Side-chain replacements in a minibinder against NADH dehydrogenase 1 alpha subcomplex 8

The target was NADH dehydrogenase (ubiquinone) 1 alpha subcomplex 8.

Target sequence: MSVLLAGARHYGQYCKAQNDAFMYCKYDKKDPAKCVEEGKKVTACGIEFFQKLKDNCNAEFTAHWQCLDTSNQENWKCRKTQKAFDDCVFQKMGLSGDYNDVLP

Starting minibinder sequence: QNLFGLKNPDKGASFQYLLAIRLQDYLEIEKDSSKKVRKAIDNFVEVVETSDDTKELKKAIENIVDAFEDDDDDSPLKKEMKDTLKKVLDLFFN

Folding the sequences together gives this model.
């Protein structure tokens, strides 16, 4: 879980459009069979994002999620690795990590 | 409750939750899926909702791939879901 937790903010920002479209489709159509194409785009975007993260910021990403793993996933214990990771993702991928992933 | 249909919405719209939602949708679409496939997907959903353990997540995904490979269904959606899970395993656990 730590590997997915470490990238969650930037994942949400990168894939917001695809994720929102899928969730709106499910809400609107209420029939899973009618939202298959939107769903395919969701998982494809996530795979693309984490592949790009690995290609661009693997060392920073690995250091941060390993810190979270040894710190029982408590972000406050991992501020140094988080800053290095956030800086790399911003500089190389243009992602600030500002996103809304779930709305009431 | 959130729009995801999962028990514990506090996990948010994370990649693993959206993957779990797609797999639950698969079970609703492919109603003829084997008992092994259904059990493997239900277990993965439980792991996503209740566990912080990376090894449990990896094992749960591997079990779904194994169940798909044993299943007689040859649908394009099954193939796409299986291929997706294999990419996830390679990307996060290789």
């Amino acid at each position: 879980m730590s590997v997915l937790l470490a990238g969650a903010r930037h994942y949400g920002q990168y894939c917001k459009a695809q994720n929102d479209a899928f969730m709106y489709c499910k809400y609107d159509k209420k029939d899973p069979a009618k939202c298959v194409e939107e769903g395919k785009k969701v998982t494809a975007c996530g795979i693309e994002f984490f592949q790009k993260l690995k290609d661009n910021c693997n060392a920073e990403f690995t250091a941060h999620w390993q810190c979270l793993d040894t710190s029982n996933q408590e972000n406050w214990k991992c501020r140094k690795t988080q800053k290095a990771f956030d800086d790399c993702v911003f500089q190389k991928m243009g992602l600030s990590g500002d996103y809304n992933d779930v709305l009431p | 409750q959130n729009l995801f249909g999962l028990k514990n919405p506090d996990k948010g719209a994370s990649f693993q939750y959206l993957l779990a939602i797609r797999l639950q949708d698969y079970l609703e679409i492919e109603k003829d899926s084997s008992k092994k496939v259904r059990k493997a997907i239900d277990n993965f959903v439980e792991v996503v909702e209740t566990s912080d353990d990376t090894k449990e997540l990896k094992k749960a995904i591997e079990n779904i791939v194994d169940a798909f490979e044993d299943d007689d269904d040859d649908s394009p959606l099954k193939k796409e879901m299986k291929d997706t899970l294999k990419k996830v395993l390679d990307l996060f656990f290789n």

Binding was never measured, and every structure and effect described here is a computational prediction.

The first variant carried the binder replacement p.Asp53Ser, and computed binding was essentially unchanged. Asp53 lay in a loop and only grazed target Met1, as did the serine. The negative charge apparently contributed little there, and the starting design remained the parent sequence.

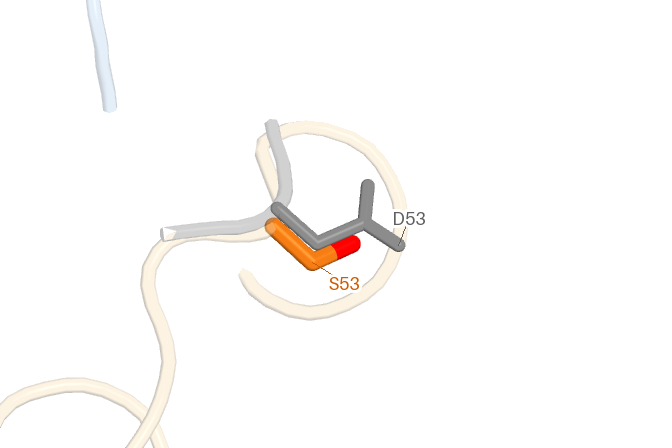
The p.Asp53Ser site, with the old side chain in gray and the new one in orange; target residues, blue in close-ups, are too distant to be drawn here. Throughout, dashed lines are the polar contacts of just the one model drawn; only those that persist from model to model count as bonds in the text.

With p.Leu57Glu in helix 3, computed binding held level. Both leucine and glutamate rested against target Met1, so the methylene groups of glutamate may have supplied enough nonpolar surface for this contact. The replacement was not kept.

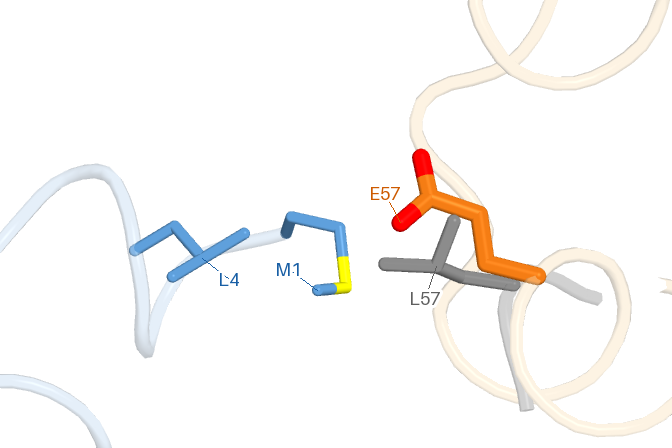
The p.Leu57Glu site with target Met1 and Leu4.

Introducing p.Leu18Met in helix 1 made no appreciable difference to computed binding. Methionine kept the contacts of leucine with target Asn19, Met23 and Val42 and also reached target Phe22. Elsewhere, target Ile47 gained binder Phe15 as a partner but lost binder Val88, and binder Leu57 left target Met1. These gains and losses may have cancelled, and Leu18 was retained.

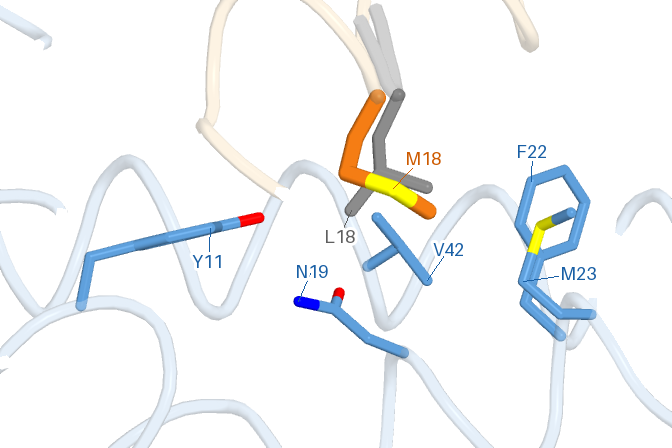
The p.Leu18Met site among target Tyr11, Asn19, Phe22, Met23 and Val42.

The next variant combined p.Phe15Leu in helix 1 with p.Leu91Ile in helix 4, and computed binding went down. Phe15 had sat against target Leu4, Tyr11, Gly46 and Phe50, and the smaller leucine no longer reached the first of these. Ile91 preserved the packing against target Ile47, Phe50 and Gln51. A backbone hydrogen bond appeared between binder Asp90 and target Lys54, while binder Val88 lost target Ile47. Poorer filling of the hydrophobic patch around position 15 was a plausible cause, although the two replacements were not separated. Both were discarded.

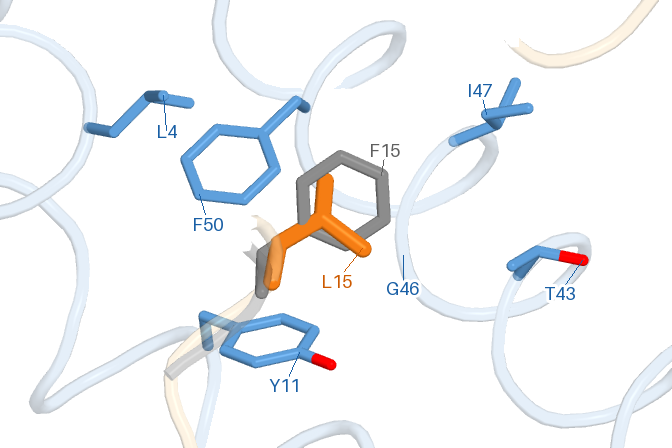
The p.Phe15Leu site with target Leu4, Tyr11, Thr43, Gly46, Ile47 and Phe50.

Together, p.Gln16Gly in helix 1 and p.Phe92Leu in helix 4 sent computed binding up. Gln16 had leaned on target Leu4, which glycine hardly reached. Leu92 likewise gave up the contact of Phe92 with target Leu4 but kept target Val3 and Phe50. Farther away, binder Leu3 met target Met23, binder Ser14 met target Tyr11, and binder Thr54 formed a hydrogen bond to the backbone of target Ser2, while binder Val88 lost target Ile47. Removing bulk around target Leu4 may have let the binder settle more favorably, but neither replacement could be credited alone. This variant became the parent sequence.

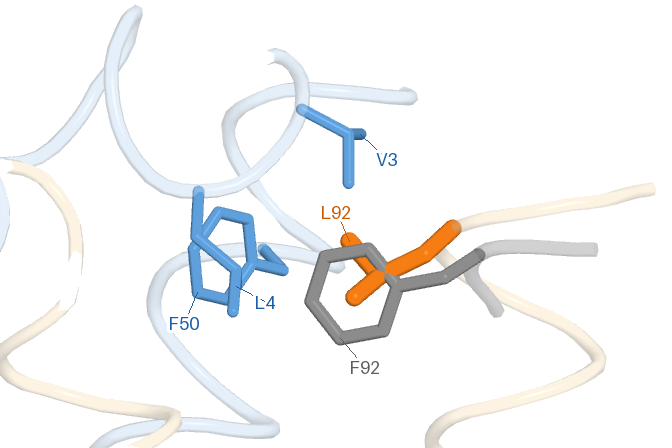
The p.Phe92Leu site beside target Val3, Leu4 and Phe50.

When p.Asp90Asn and p.Leu92Val were added in helix 4, computed binding stayed about where it was. Asn90 lost the backbone hydrogen bond that Asp90 had made with target Lys54, whereas Val92 still covered target Val3 and Phe50, suggesting that a small aliphatic side chain sufficed. Target Asp69 gained a backbone hydrogen bond with binder Thr54 but also came near the like charge of binder Asp53. Binder Leu3 lost target Met23, and binder Ser14 and Leu18 lost target Tyr11. Neither replacement was carried forward.

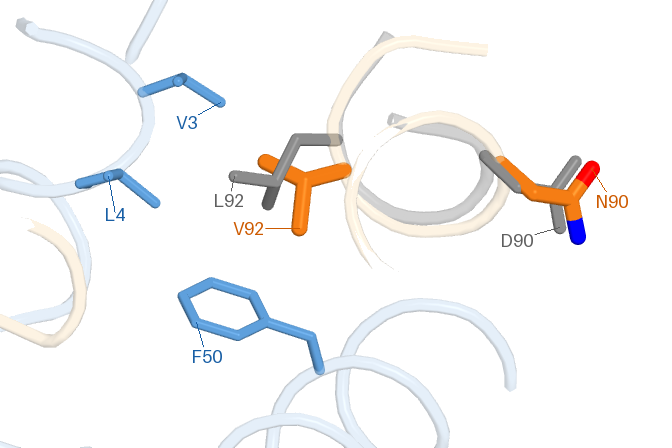
The p.Leu92Val and p.Asp90Asn sites with target Val3, Leu4 and Phe50.

The loop replacement p.Asp10Gly had no clear effect on computed binding and was set aside. Neither residue made a lasting contact with the target, which probably explained the tolerance. The accompanying loss of packing between binder Leu18 and target Phe22, and between binder Leu91 and target Phe50, carried no evident cost.

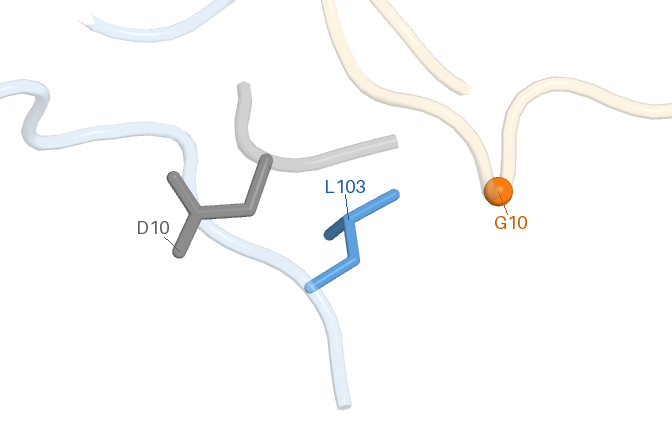
The p.Asp10Gly site and target Leu103, with the old binder overlaid on the new pose.

After p.Phe4Leu, in the amino-terminal loop, computed binding was much the same. Binder Phe4 had no stable partner in this parent sequence, whereas leucine lay against target Lys26. The new contact may have been offset by the separation of binder Leu3 from target Met23 and of binder Ser14 from target Tyr11. Phenylalanine was kept.

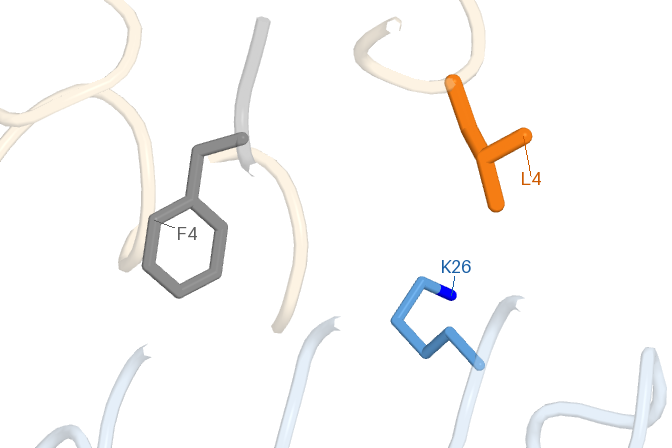
The p.Phe4Leu site and target Lys26, with the old binder overlaid on the new pose.

Pairing p.Gln1Tyr with p.Phe4Tyr in the same loop brought computed binding down. Tyr1, like glutamine, found no steady partner. Tyr4 settled on target Met23, a contact that Phe4 had lacked in the parent sequence, while binder Leu3 lost that methionine and binder Thr54 lost target Val3. The contacts did not clearly explain the decline or show which tyrosine was responsible, and both were dropped.

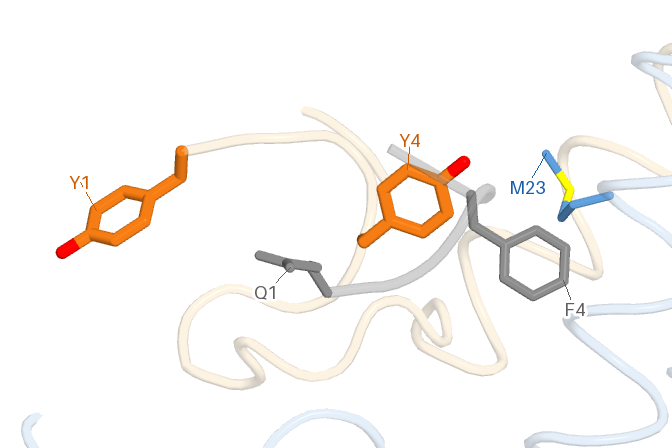
The p.Phe4Tyr and p.Gln1Tyr sites and target Met23, with the old binder overlaid on the new pose.

The single replacement p.Gln1Met left computed binding level and was not adopted. Neither side chain engaged the target consistently, so the added hydrophobic surface probably went unused. Binder Leu3 lost target Met23, and binder Ser14 and Leu18 lost target Tyr11, without apparent penalty.

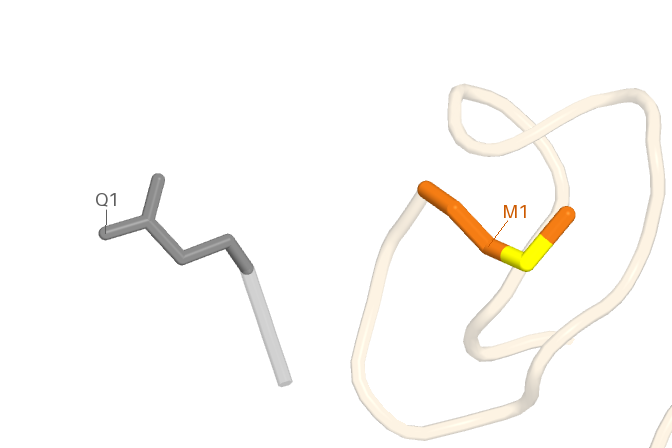
The p.Gln1Met site, with the old binder overlaid on the new pose and no target residue near enough to draw.

For p.Phe4Ile in the loop with p.Leu77Tyr in helix 4, computed binding showed no real shift. Ile4 was as detached from the target as Phe4 had been. The longer Tyr77 packed against target Val36, which leucine had only brushed, but binder Glu80 lost target Lys40. One contact seemed to have been traded for another, and the parent sequence stood.

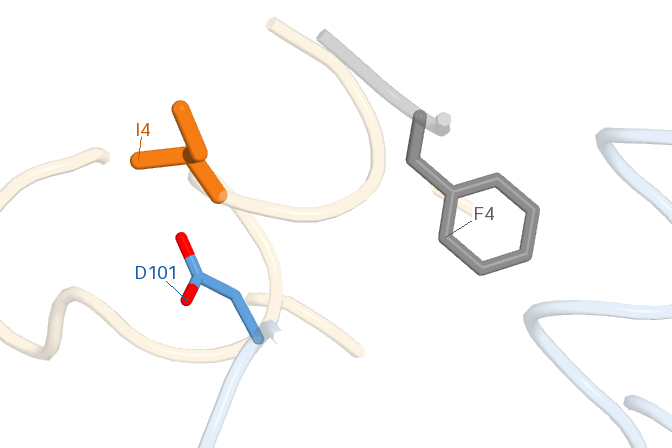
The p.Phe4Ile site and target Asp101, with the old binder overlaid on the new pose.

With p.Arg22Ser in helix 1, computed binding fell. Binder Arg22 had stretched across target Phe22, Gly39, Lys40 and Thr43, forming hydrogen bonds to the Gly39 backbone and to Thr43. Serine made neither bond and only skimmed target Phe22, Gly39 and Thr43, while binder Ser14 lost target Tyr11. The site appeared to need the reach of arginine, which combines a long stem for packing with hydrogen-bond donors at its tip. Arg22 was retained.

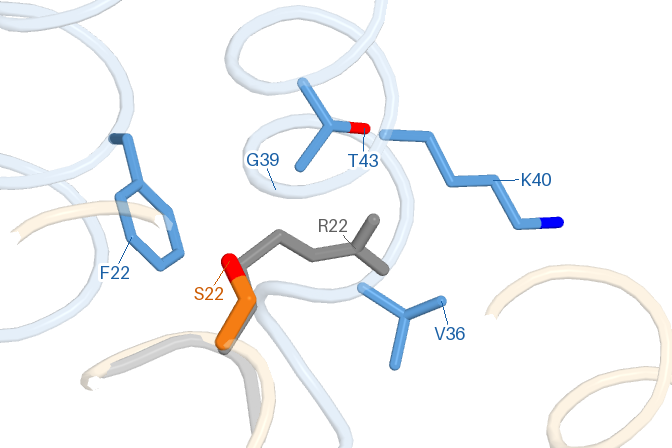
The p.Arg22Ser site with target Phe22, Val36, Gly39, Lys40 and Thr43.

The charge reversal p.Asp10Lys was neutral for computed binding. Asp10 had lacked a steady partner, and lysine made only glancing contact with target Leu103. Binder Leu3 moved from target Met23 to Tyr27 and binder Pro9 reached target Leu103, while binder Ser14 and Leu18 lost target Tyr11 and Phe22, respectively. Taken with the glycine variant, this suggested that charge mattered little at this loop position, and aspartate stayed.

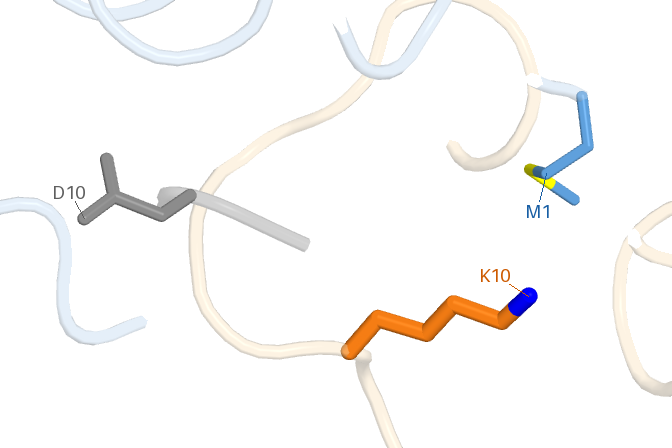
The p.Asp10Lys site and target Met1, with the old binder overlaid on the new pose.

A variant bearing p.Phe4His roughly matched the parent sequence in computed binding and was not kept. Histidine, like phenylalanine, formed no persistent contact, and the rest of the interface was undisturbed. A more polar ring was presumably tolerated because this side chain was little buried.

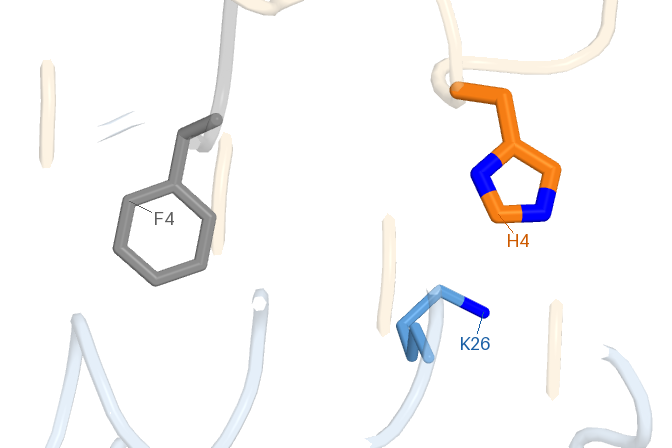
The p.Phe4His site and target Lys26, with the old binder overlaid on the new pose.

Combining p.Gly12Glu in the loop with p.Leu91Ile in helix 4 moved computed binding neither up nor down. Gly12 had lightly touched target Leu4, Leu5 and Ala8, whereas glutamate held no contact. Ile91 kept target Phe50 and Gln51, gained a backbone hydrogen bond with target Lys54, and lost target Ile47, which binder Val88 picked up. Binder Ser14, Leu18 and Leu92 lost target Tyr11, Phe22 and Val3, respectively. The tolerance of Ile91 here pointed toward p.Phe15Leu as the cause of the earlier decline, although the backgrounds differed. Neither replacement was adopted.

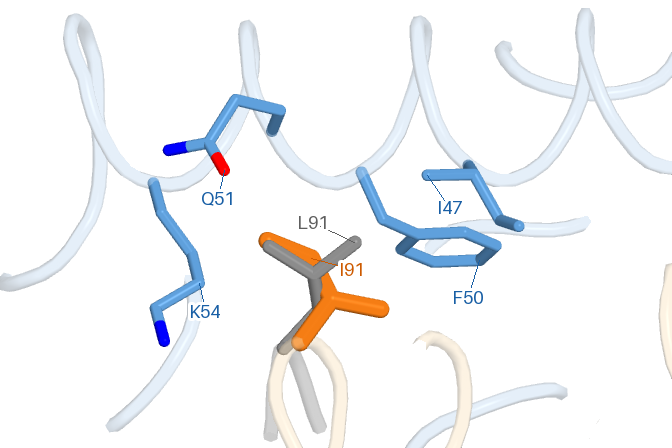
The p.Leu91Ile site with target Ile47, Phe50, Gln51 and Lys54.

On introducing p.Ala13Gly, in the loop just before helix 1, computed binding went up. Alanine had made marginal contact with target Met1 and Leu5, and glycine made similarly light contact with target Leu5 and Asp101. The adjacent binder Ser14, however, gained a backbone hydrogen bond with target Asp101, and binder Leu3 and Phe4 both came to rest on target Tyr27. Binder Leu3 lost target Met23, and binder Leu18 lost target Tyr11. The small size and backbone freedom of glycine may have let the start of the helix approach the target loop carrying Asp101. The replacement was kept.

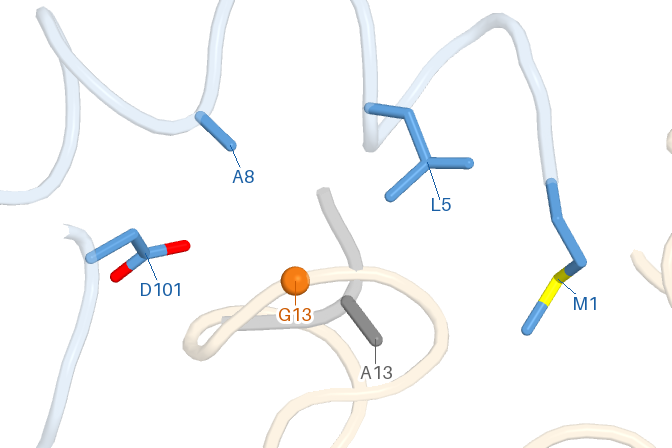
The p.Ala13Gly site with target Met1, Leu5, Ala8 and Asp101.

This variant was the best overall. It carried p.Ala13Gly, p.Gln16Gly and p.Phe92Leu, its computed binding exceeded that of the starting design, and its interface was predicted with confidence.

Final minibinder sequence: QNLFGLKNPDKGGSFGYLLAIRLQDYLEIEKDSSKKVRKAIDNFVEVVETSDDTKELKKAIENIVDAFEDDDDDSPLKKEMKDTLKKVLDLLFN

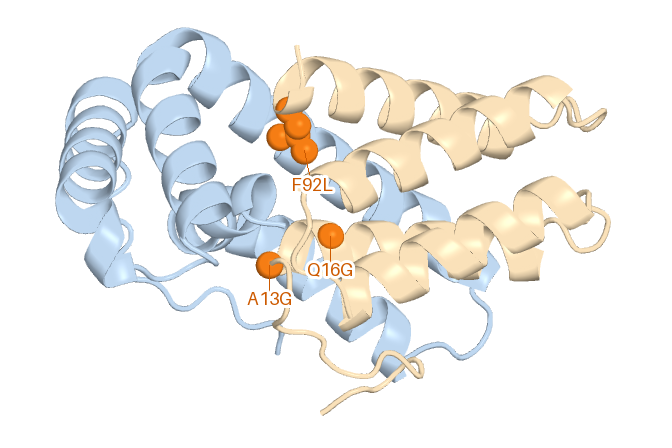
The final complex, with the target in pale blue, the binder in pale orange and the side chains that differ from the start as orange spheres.

Overall, the predictions favored an interface carried mainly by binder helices 1 and 4. The clearest preference was for a long hydrogen-bond donor, arginine, at binder position 22, reaching target Gly39 and Thr43. With less certainty, they favored an aromatic ring at position 15 against target Tyr11, Gly46 and Phe50. Medium-sized hydrophobic side chains suited position 18, beside target Phe22 and Val42, and positions 91 and 92, around target Phe50. Binder Asp25 formed a salt bridge with target Lys26 in both the starting and final designs, although it was never varied.

The predictions also favored less bulk near the target's amino terminus: glycine at binder position 13, accompanied by hydrogen bonding between binder Ser14 and target Asp101, and glycine at 16 together with leucine at 92. The changes to avoid were serine at 22, the pairing of Leu15 with Ile91, and tyrosines at both 1 and 4. Other replacements at the peripheral binder positions 1, 4, 10 and 53 offered no gain in computed binding.